Side-chain swaps in a minibinder against a phage tail assembly chaperone

The target is a phage tail assembly chaperone, or possibly one domain of it: MTKFVMTDKHLYWWPVTVRVPDPDNAGTFVEQSFEMQFEAQPREVLLACQERHAAATTDRERIEADKEQMRMCCRSWRGIVDERGADVPFSAERLDGLVGLPWGRAGIMTALAEANFGQEAKRGN

The starting binder has 75 residues: MSESLKKAGELVKAFEKAKENKDIETLEEIKKAVKKFAKEIKEYGIDETKDGEIALEIAYNLLYMVHDALDLLKQ

In silico complex, binder last:
């Protein structure tokens, strides 16, 4: 029998699927995937992130709010490679860069919603 | 069903249709409507009810989705 472990932090790995525009085939996408290590956040922290996102009056403010949420929730990743196939290690700067891309932000936000709310994100809605 | 939950559901349906059709103009209108809806829920204390809390959460999540859809379509 596995006992419940009381801890201040709950880390878990979760799949992220990103739909990247295909540079060679106009109007098409390539699905790419990796895994993100998320840290579970209290409900009140998640609500504050939602309120900051909604209160933003410019795209810059909104994207910065989203980056802040990702910096709080994302601790590591695996399965991201560069154009030569070498592993790209996690860093906060690289995370900000990925969240700054519309397709990166959408993919990570969808994965986080799936993980945090117990709701299945509906693929292809 | 309460009025707030009914409106939240209508906004979700409108979003799904506009996203499927890649309709940027309608998505911008939905963005404004979702922001107004969330603001009204908070201003009038509607989120003090169970249904209002659920409607507000739907509105906030929908706002993420509308922003993401617009960002992807406008890049």
């Amino acid at each position: 029998m596995t006992k419940f472990v009381m801890t201040d932090k709950h880390l878990y790995w979760w799949p992220v699927t990103v739909r990247v525009p295909d540079p060679d085939n106009a109007g098409t996408f390539v699905e790419q995937s990796f895994e993100m290590q998320f840290e579970a956040q209290p409900r009140e922290v998640l609500l504050a992130c939602q309120e900051r996102h909604a209160a933003a009056t410019t795209d810059r403010e909104r994207i910065e709010a989203d980056k802040e949420q990702m910096r709080m929730c994302c601790r590591s990743w695996r399965g991201i490679v560069d154009e030569r196939g070498a592993d790209v290690p996690f860093s906060a700067e690289r995370l900000d860069g990925l969240v700054g891309l519309p397709w990166g932000r959408a993919g990570i936000m969808t994965a986080l919603a799936e993980a945090n709310f117990g709701q299945e994100a509906k693929r292809g809605n | 069903m309460s009025e707030s939950l009914k409106k939240a559901g209508e906004l979700v349906k409108a979003f799904e249709k506009a996203k499927e059709n890649k309709d940027i103009e309608t998505l911008e209108e939905i963005k404004k409507a979702v922001k107004k809806f969330a603001k009204e829920i908070k201003e009038y204390g509607i989120d003090e009810t169970k249904d209002g809390e659920i409607a507000l959460e739907i509105a906030y999540n929908l706002l993420y989705m509308v922003h993401d859809a617009l960002d992807l379509l406008k890049q």

All structures and binding changes are computed predictions, not measurements.

Design 1 applies Y60→R + N61→T + Y64→Q + L72→E to helix 3 of the starting binder, the initial reference. Y60 lies against target L47, Q50, E51 and A54, and N61 hydrogen-bonds to target Q50. Y64 contacts target Q50, H53, Q69 and M109, and L72 meets target P102 and W103. Modeling suggests that these swaps greatly loosen binding. No reliable pose emerges, so lost nonpolar packing is only a possible cause.

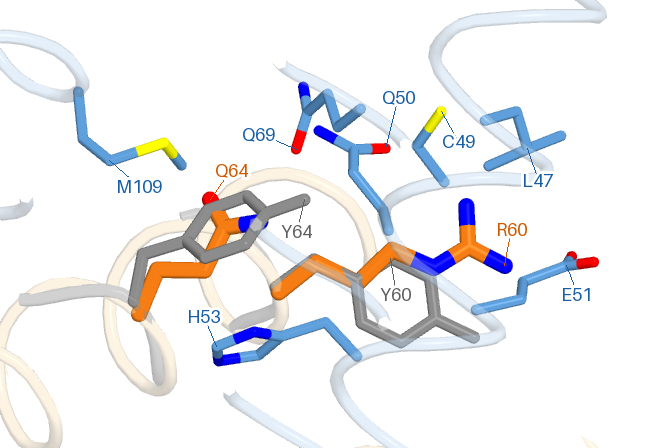
Y64→Q and Y60→R overlaid on the reference pose near target Q50, H53 and M109, with old side chains gray, new ones orange and target residues blue. Only one of the repeated predictions is pictured each time, with dashes for its possible hydrogen bonds; a bond that most other predictions lack is treated as absent in the text.

Design 2 is K35→R + Y64→F + D68→R. K35, on helix 2, grazes target A54 and A56, Y64 hydrogen-bonds to target Q69, and D68 rests on target A106. This binder is predicted to bind far less avidly than the reference. It cannot be placed with confidence, leaving the cause unresolved.

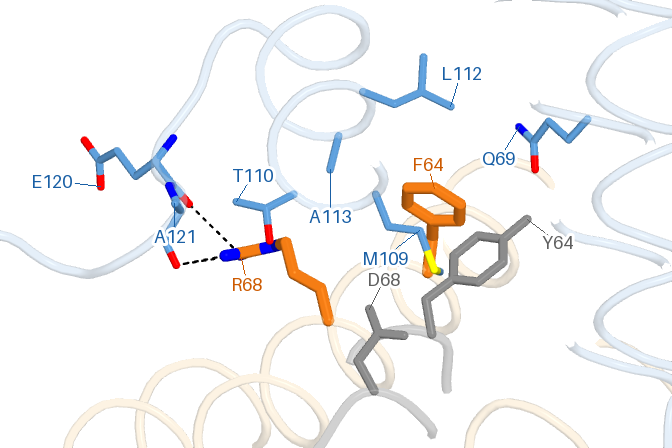
Y64→F and D68→R near target Q69, M109 and A113.

Design 3 combines K42→R + L63→V + D68→L. K42 forms a salt bridge with target E51, L63 touches target H53 and A54, and D68 meets target A106. The variant performs far worse than the reference in the prediction. Its placement is uncertain, and no single swap can be blamed.

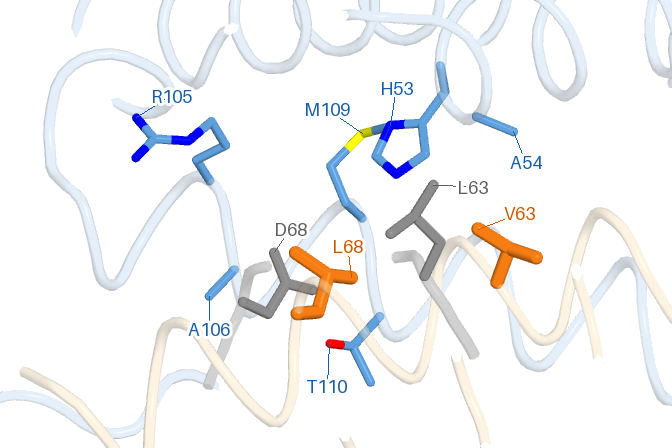
D68→L and L63→V near target H53, A54, R105 and A106.

Design 4 makes A69→E at a helix 3 position with no lasting target contact. The prediction is a better binder, which becomes the reference. E69 forms a salt bridge with target R19, probably supplying a charge partner that alanine cannot. Binder E57 also engages target R43 and Q50, although binder K19 now sits near the similarly charged target R19.

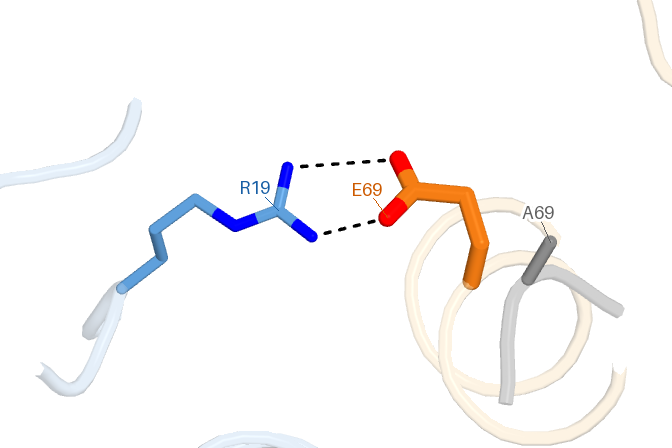
A69→E beside target R19.

Design 5 carries Y64→Q + M65→L + D68→N. Y64 sits among target Q50, H53, Q69 and M109, M65 brushes target T110, and D68 lies on target A106 near the acidic target D66. Calculations indicate that the swaps favor complex formation, and all are carried forward. Q64 hydrogen-bonds to target Q50 and Q69, L65 nestles against target M109, T110 and A113, and N68 hydrogen-bonds to target D66 and R105. Binder L73 also reaches target F29, while binder E57 loses its bond to target Q50. Closer packing and relief of charge repulsion may both contribute.

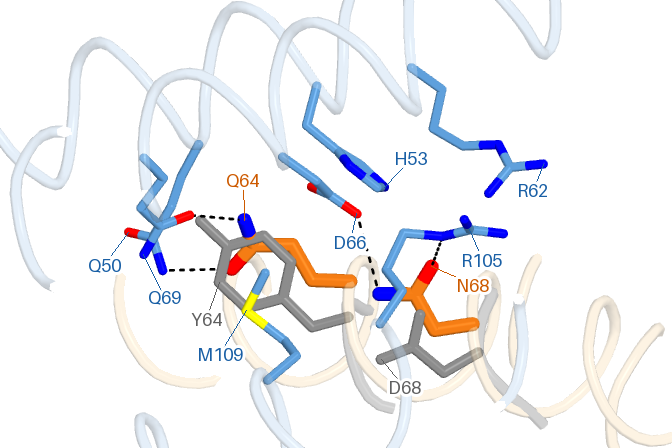
Y64→Q and D68→N near target Q50, D66, Q69 and R105.

Design 6 makes L63→Y, where leucine rests against target H53 and A54. The modeled complex suggests looser binding than the reference. Tyrosine keeps those neighbors, but hydrogen bonds from binder Q64 to target Q50 and from binder H67 to target H53 disappear. The larger ring may nudge the helix out of position.

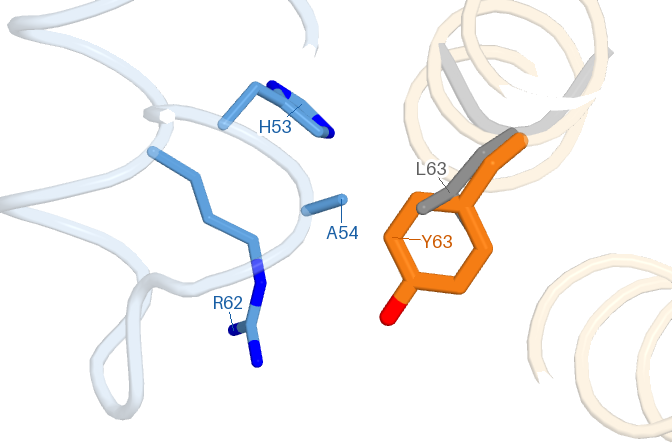
L63→Y near target H53, A54 and R62.

Design 7 is L63→I + Q64→F + L72→F. L63 touches target H53 and A54, Q64 hydrogen-bonds to target Q50 and Q69, and L72 now lies against target R19, F29 and W103. The binder is expected to bind much less avidly. I63 makes only glancing contact, F64 cannot form the hydrogen bonds, and both F72 and binder L73 lose target F29. Poorer fit at several sites is a plausible cause.

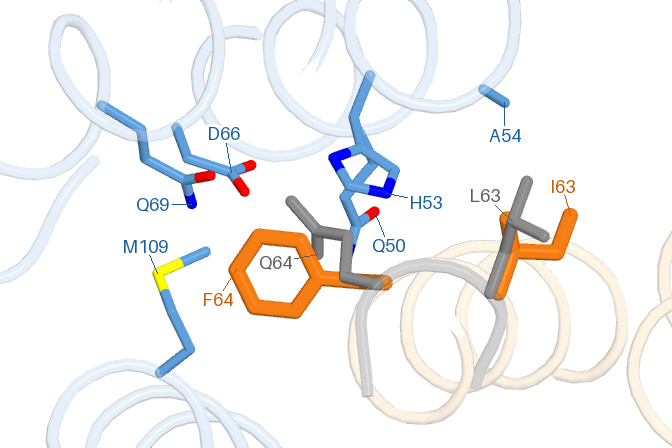
Q64→F and L63→I near target Q50, H53, A54 and Q69.

Design 8 combines K19→S + L65→T + N68→Q + E69→D. Binder K19 lies near target R19, with which E69 pairs. L65 covers target M109, T110 and A113, and N68 bonds to target D66 and R105. In the model, this variant performs worse than the reference. S19, T65 and D69 make no persistent contact, and Q68 retains only target A106. The shorter side chains at 65 and 69 probably cannot reach their partners.

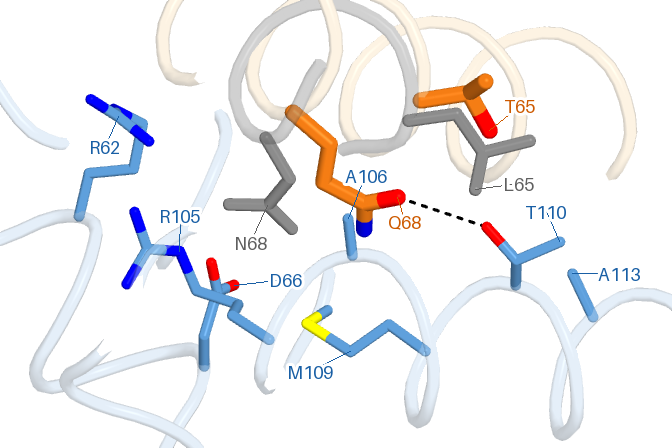
N68→Q and L65→T near target D66, R105, M109 and A113.

Design 9 carries K13→T + E20→K + K22→Q + N61→T. K13 and E20, on helix 1, have no regular target partner, loop residue K22 touches target F29, and N61 hydrogen-bonds to target Q50. The computed result is a better binder and a new reference. T61 keeps the hydrogen bond and adds packing against target F117, Q22 skims target G27 and F29, and T13 and K20 stay unengaged. Threonine's methyl group may suit the aromatic ring, although its effect is not isolated.

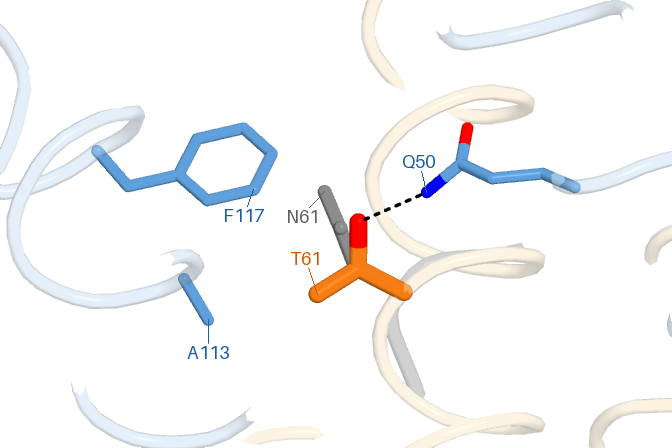
N61→T near target Q50, A113 and F117.

Design 10 makes T13→A, replacing a residue without stable target contact. Calculations indicate that the swap is roughly neutral toward complex formation, and the reference stands. Alanine is equally uninvolved, which likely explains the tolerance.

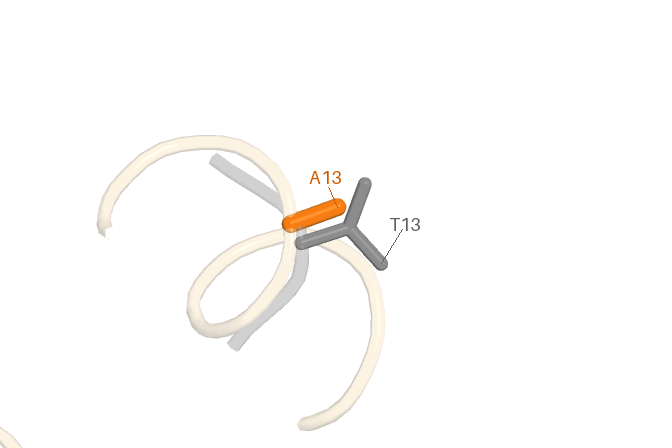
T13→A, with no target residue close enough to draw.

Design 11 is K7→I + K36→E + H67→D. Neither lysine holds a target contact, while H67 hydrogen-bonds to target H53 and leans on target R62. The modeled complex suggests essentially unchanged binding, and the swaps are not kept. D67 preserves those interactions, so the histidine ring itself seems dispensable.

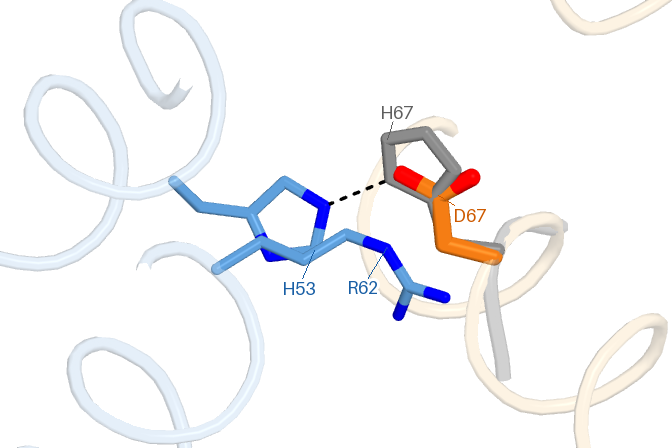
H67→D beside target H53 and R62.

Design 12 makes Q64→N. In the current reference, Q64 hydrogen-bonds to target Q50, D66 and Q69. With asparagine, the binder is predicted to bind less avidly. Of those bonds only the one to D66 survives, and binder L63 and L65 lose some packing. A side chain shorter by one methylene apparently spans this site less well.

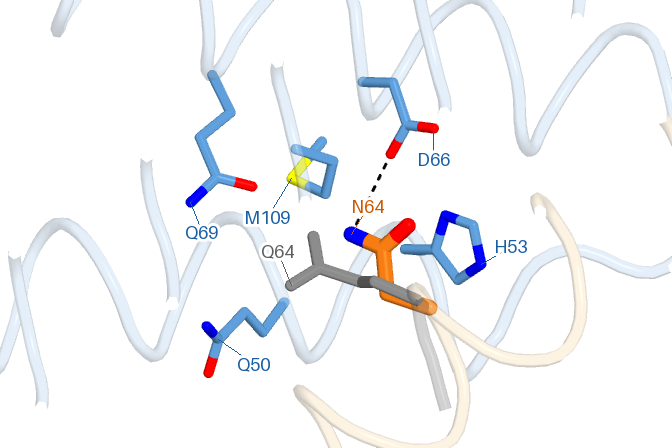
Q64→N near target Q50, H53, D66 and Q69.

Design 13 combines E16→N + L63→S + L65→H + L72→D. E16 has no consistent target partner. L63 meets target H53 and A54, L65 meets target M109, T110 and A113, and L72 meets target R19, F29 and W103. The variant fares far worse than the reference in the calculation. No dependable pose results, but replacing interface leucines with polar residues plausibly removes hydrophobic support.

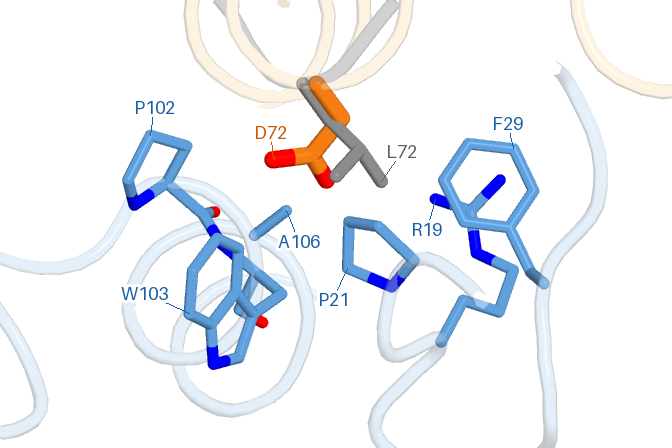
L72→D overlaid on the reference pose near target R19, F29 and W103.

Design 14 carries E53→H + I58→V + N68→R. E53 grazes target R43, I58 touches target F117, and N68 bonds to target D66 and R105. The prediction is little change in binding, so the reference remains. Binder H53 stays peripheral and V58 retains target F117. R68 forms a salt bridge with target D66 but approaches the positive target R105, while binder D71 loses its bridges to target R62 and R105. Gains and losses may cancel.

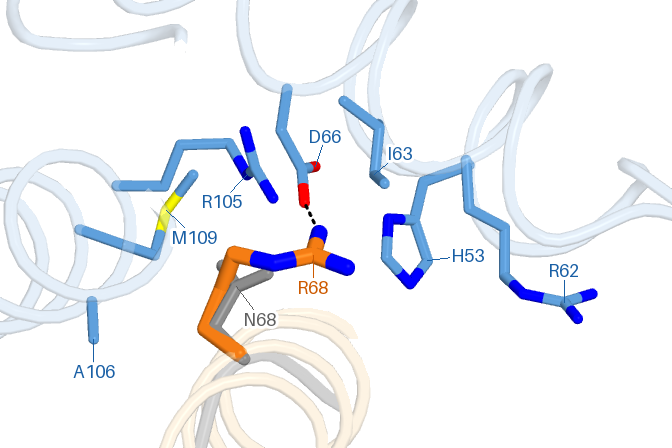
N68→R near target R62, D66 and R105.

Design 15 makes E69→A at the residue paired with target R19. Calculations indicate that this strongly disfavors complex formation. The salt bridge vanishes, binder Q64 loses target D66, and binder L65 loses target T110. Together with design 4, this suggests that the glutamate helps seat the whole helix.

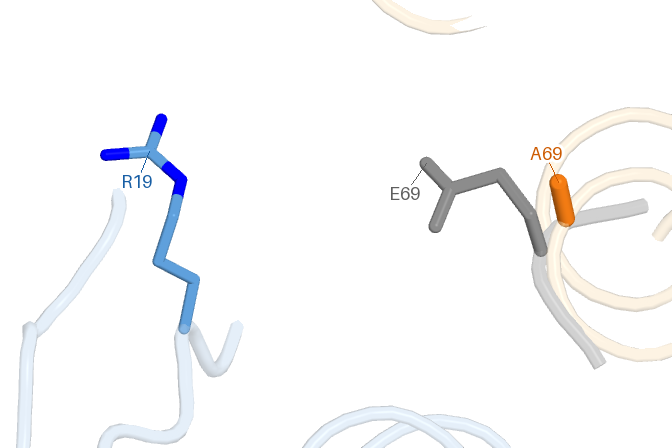
E69→A beside target R19.

Design 16 makes G9→L at a helix 1 position lacking sustained target contact. Modeling suggests that binding stays about the same, and the swap is not retained. Leucine also finds no partner, so its bulk probably matters little to the interface.

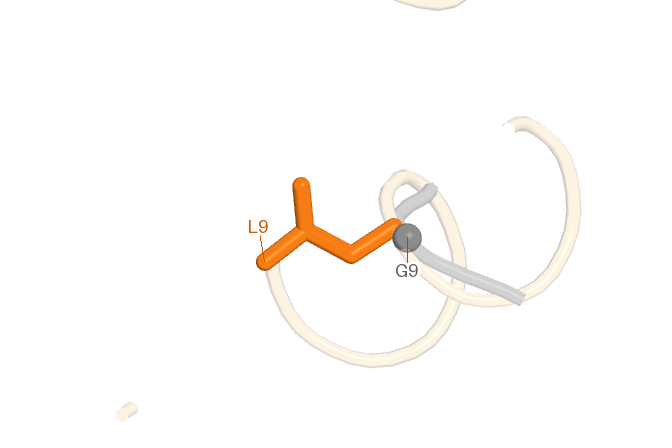
G9→L, with no target residue near enough to show.

Design 17 is E57→Q + L65→K + E69→A + L72→F. E57 and E69 pair with target R43 and R19, respectively. L65 sits on target M109, T110 and A113, and L72 on target R19, F29 and W103. The binder is expected to bind far less avidly than the reference. Q57 hydrogen-bonds to target R43, but K65 only brushes target A113, and neither A69 nor F72 holds target R19. Given design 15, E69→A could suffice to explain the drop, though a charge at 65 may add to it.

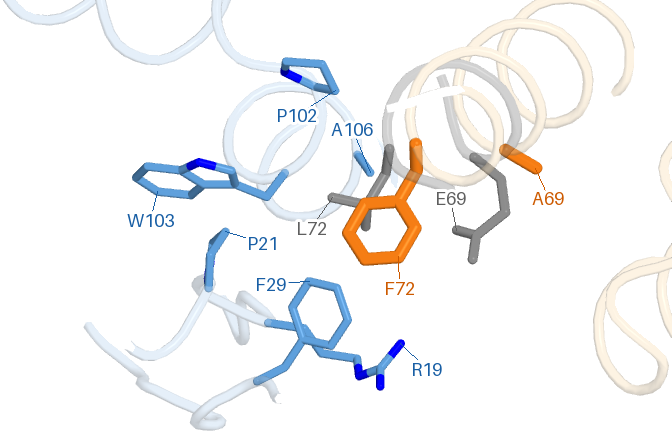
L72→F and E69→A near target R19, F29 and W103.

Design 18 combines V12→S + N68→T + L72→H + L73→Y. V12 skims target N125, N68 bonds to target D66 and R105, and both leucines touch target F29. The variant's predicted performance is far below the reference. T68 lacks the hydrogen bonds, H72 keeps target R19 and W103 but loses F29, and S12 and Y73 are disengaged. Both polar and nonpolar losses probably contribute.

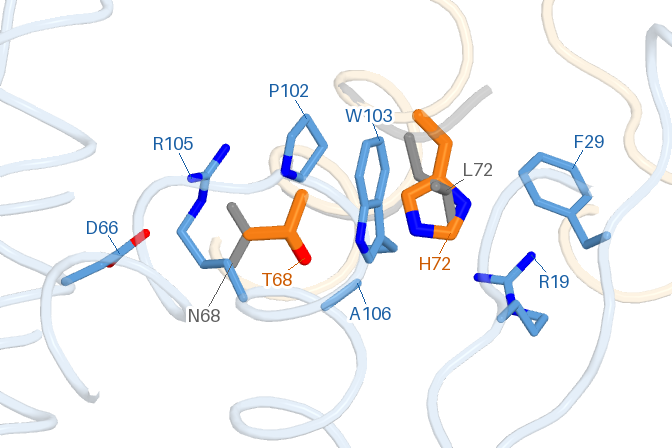
L72→H and N68→T near target F29, D66, W103 and R105.

Design 19 makes Q64→Y, restoring the starting residue where glutamine bonds to target Q50, D66 and Q69. The computed result is no appreciable change in binding, and Q64 stays. Tyrosine lies against target Q50, H53 and M109 without those bonds, so its broad ring may compensate for them. The gain in design 5 may therefore owe more to the swaps at 65 and 68.

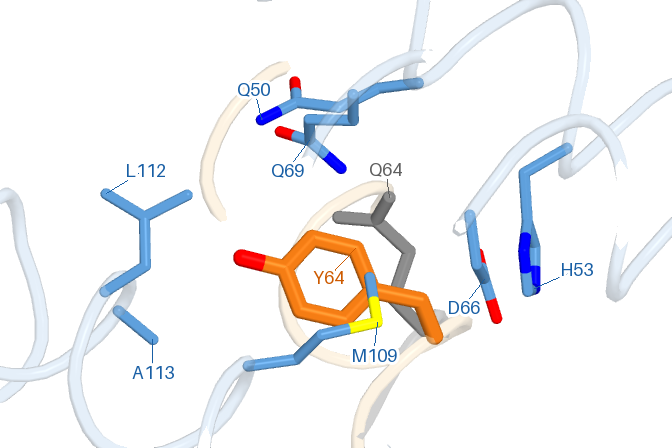
Q64→Y near target Q50, H53, Q69 and M109.

The best design overall is design 9, predicted to bind far better than the start. It carries K13→T + E20→K + K22→Q + N61→T + Y64→Q + M65→L + D68→N + A69→E, giving the sequence: MSESLKKAGELVTAFEKAKKNQDIETLEEIKKAVKKFAKEIKEYGIDETKDGEIALEIAYTLLQLVHNELDLLKQ

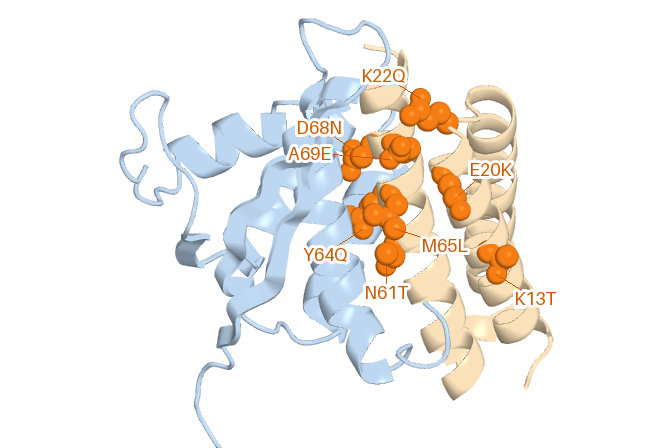
The final complex, with the target pale blue, the binder pale orange and side chains that differ from the start as orange spheres.

The predictions favor an interface carried by binder helix 3. The clearest preference is for glutamate at 69, facing target R19. Leucine is favored at 63 against target H53 and A54, at 65 against target M109, T110 and A113, and at 72 and 73 around target F29, although most of this evidence comes from combined swaps. Binder position 64 accepts glutamine or tyrosine, 61 suits threonine beside target Q50 and F117, and 68 suits asparagine between target D66 and R105. Arginine at 68 and aspartate at 67 appear tolerated. The favored design also retains Y60 packing and salt bridges from binder K42, E57 and D71, none tested alone.

The predictions argue against alanine at 69, asparagine at 64 and tyrosine at 63. Combinations that put polar or aromatic residues in place of the interface leucines also fare poorly, while swaps at binder positions without a target partner, such as 9 and 13, offer little on their own.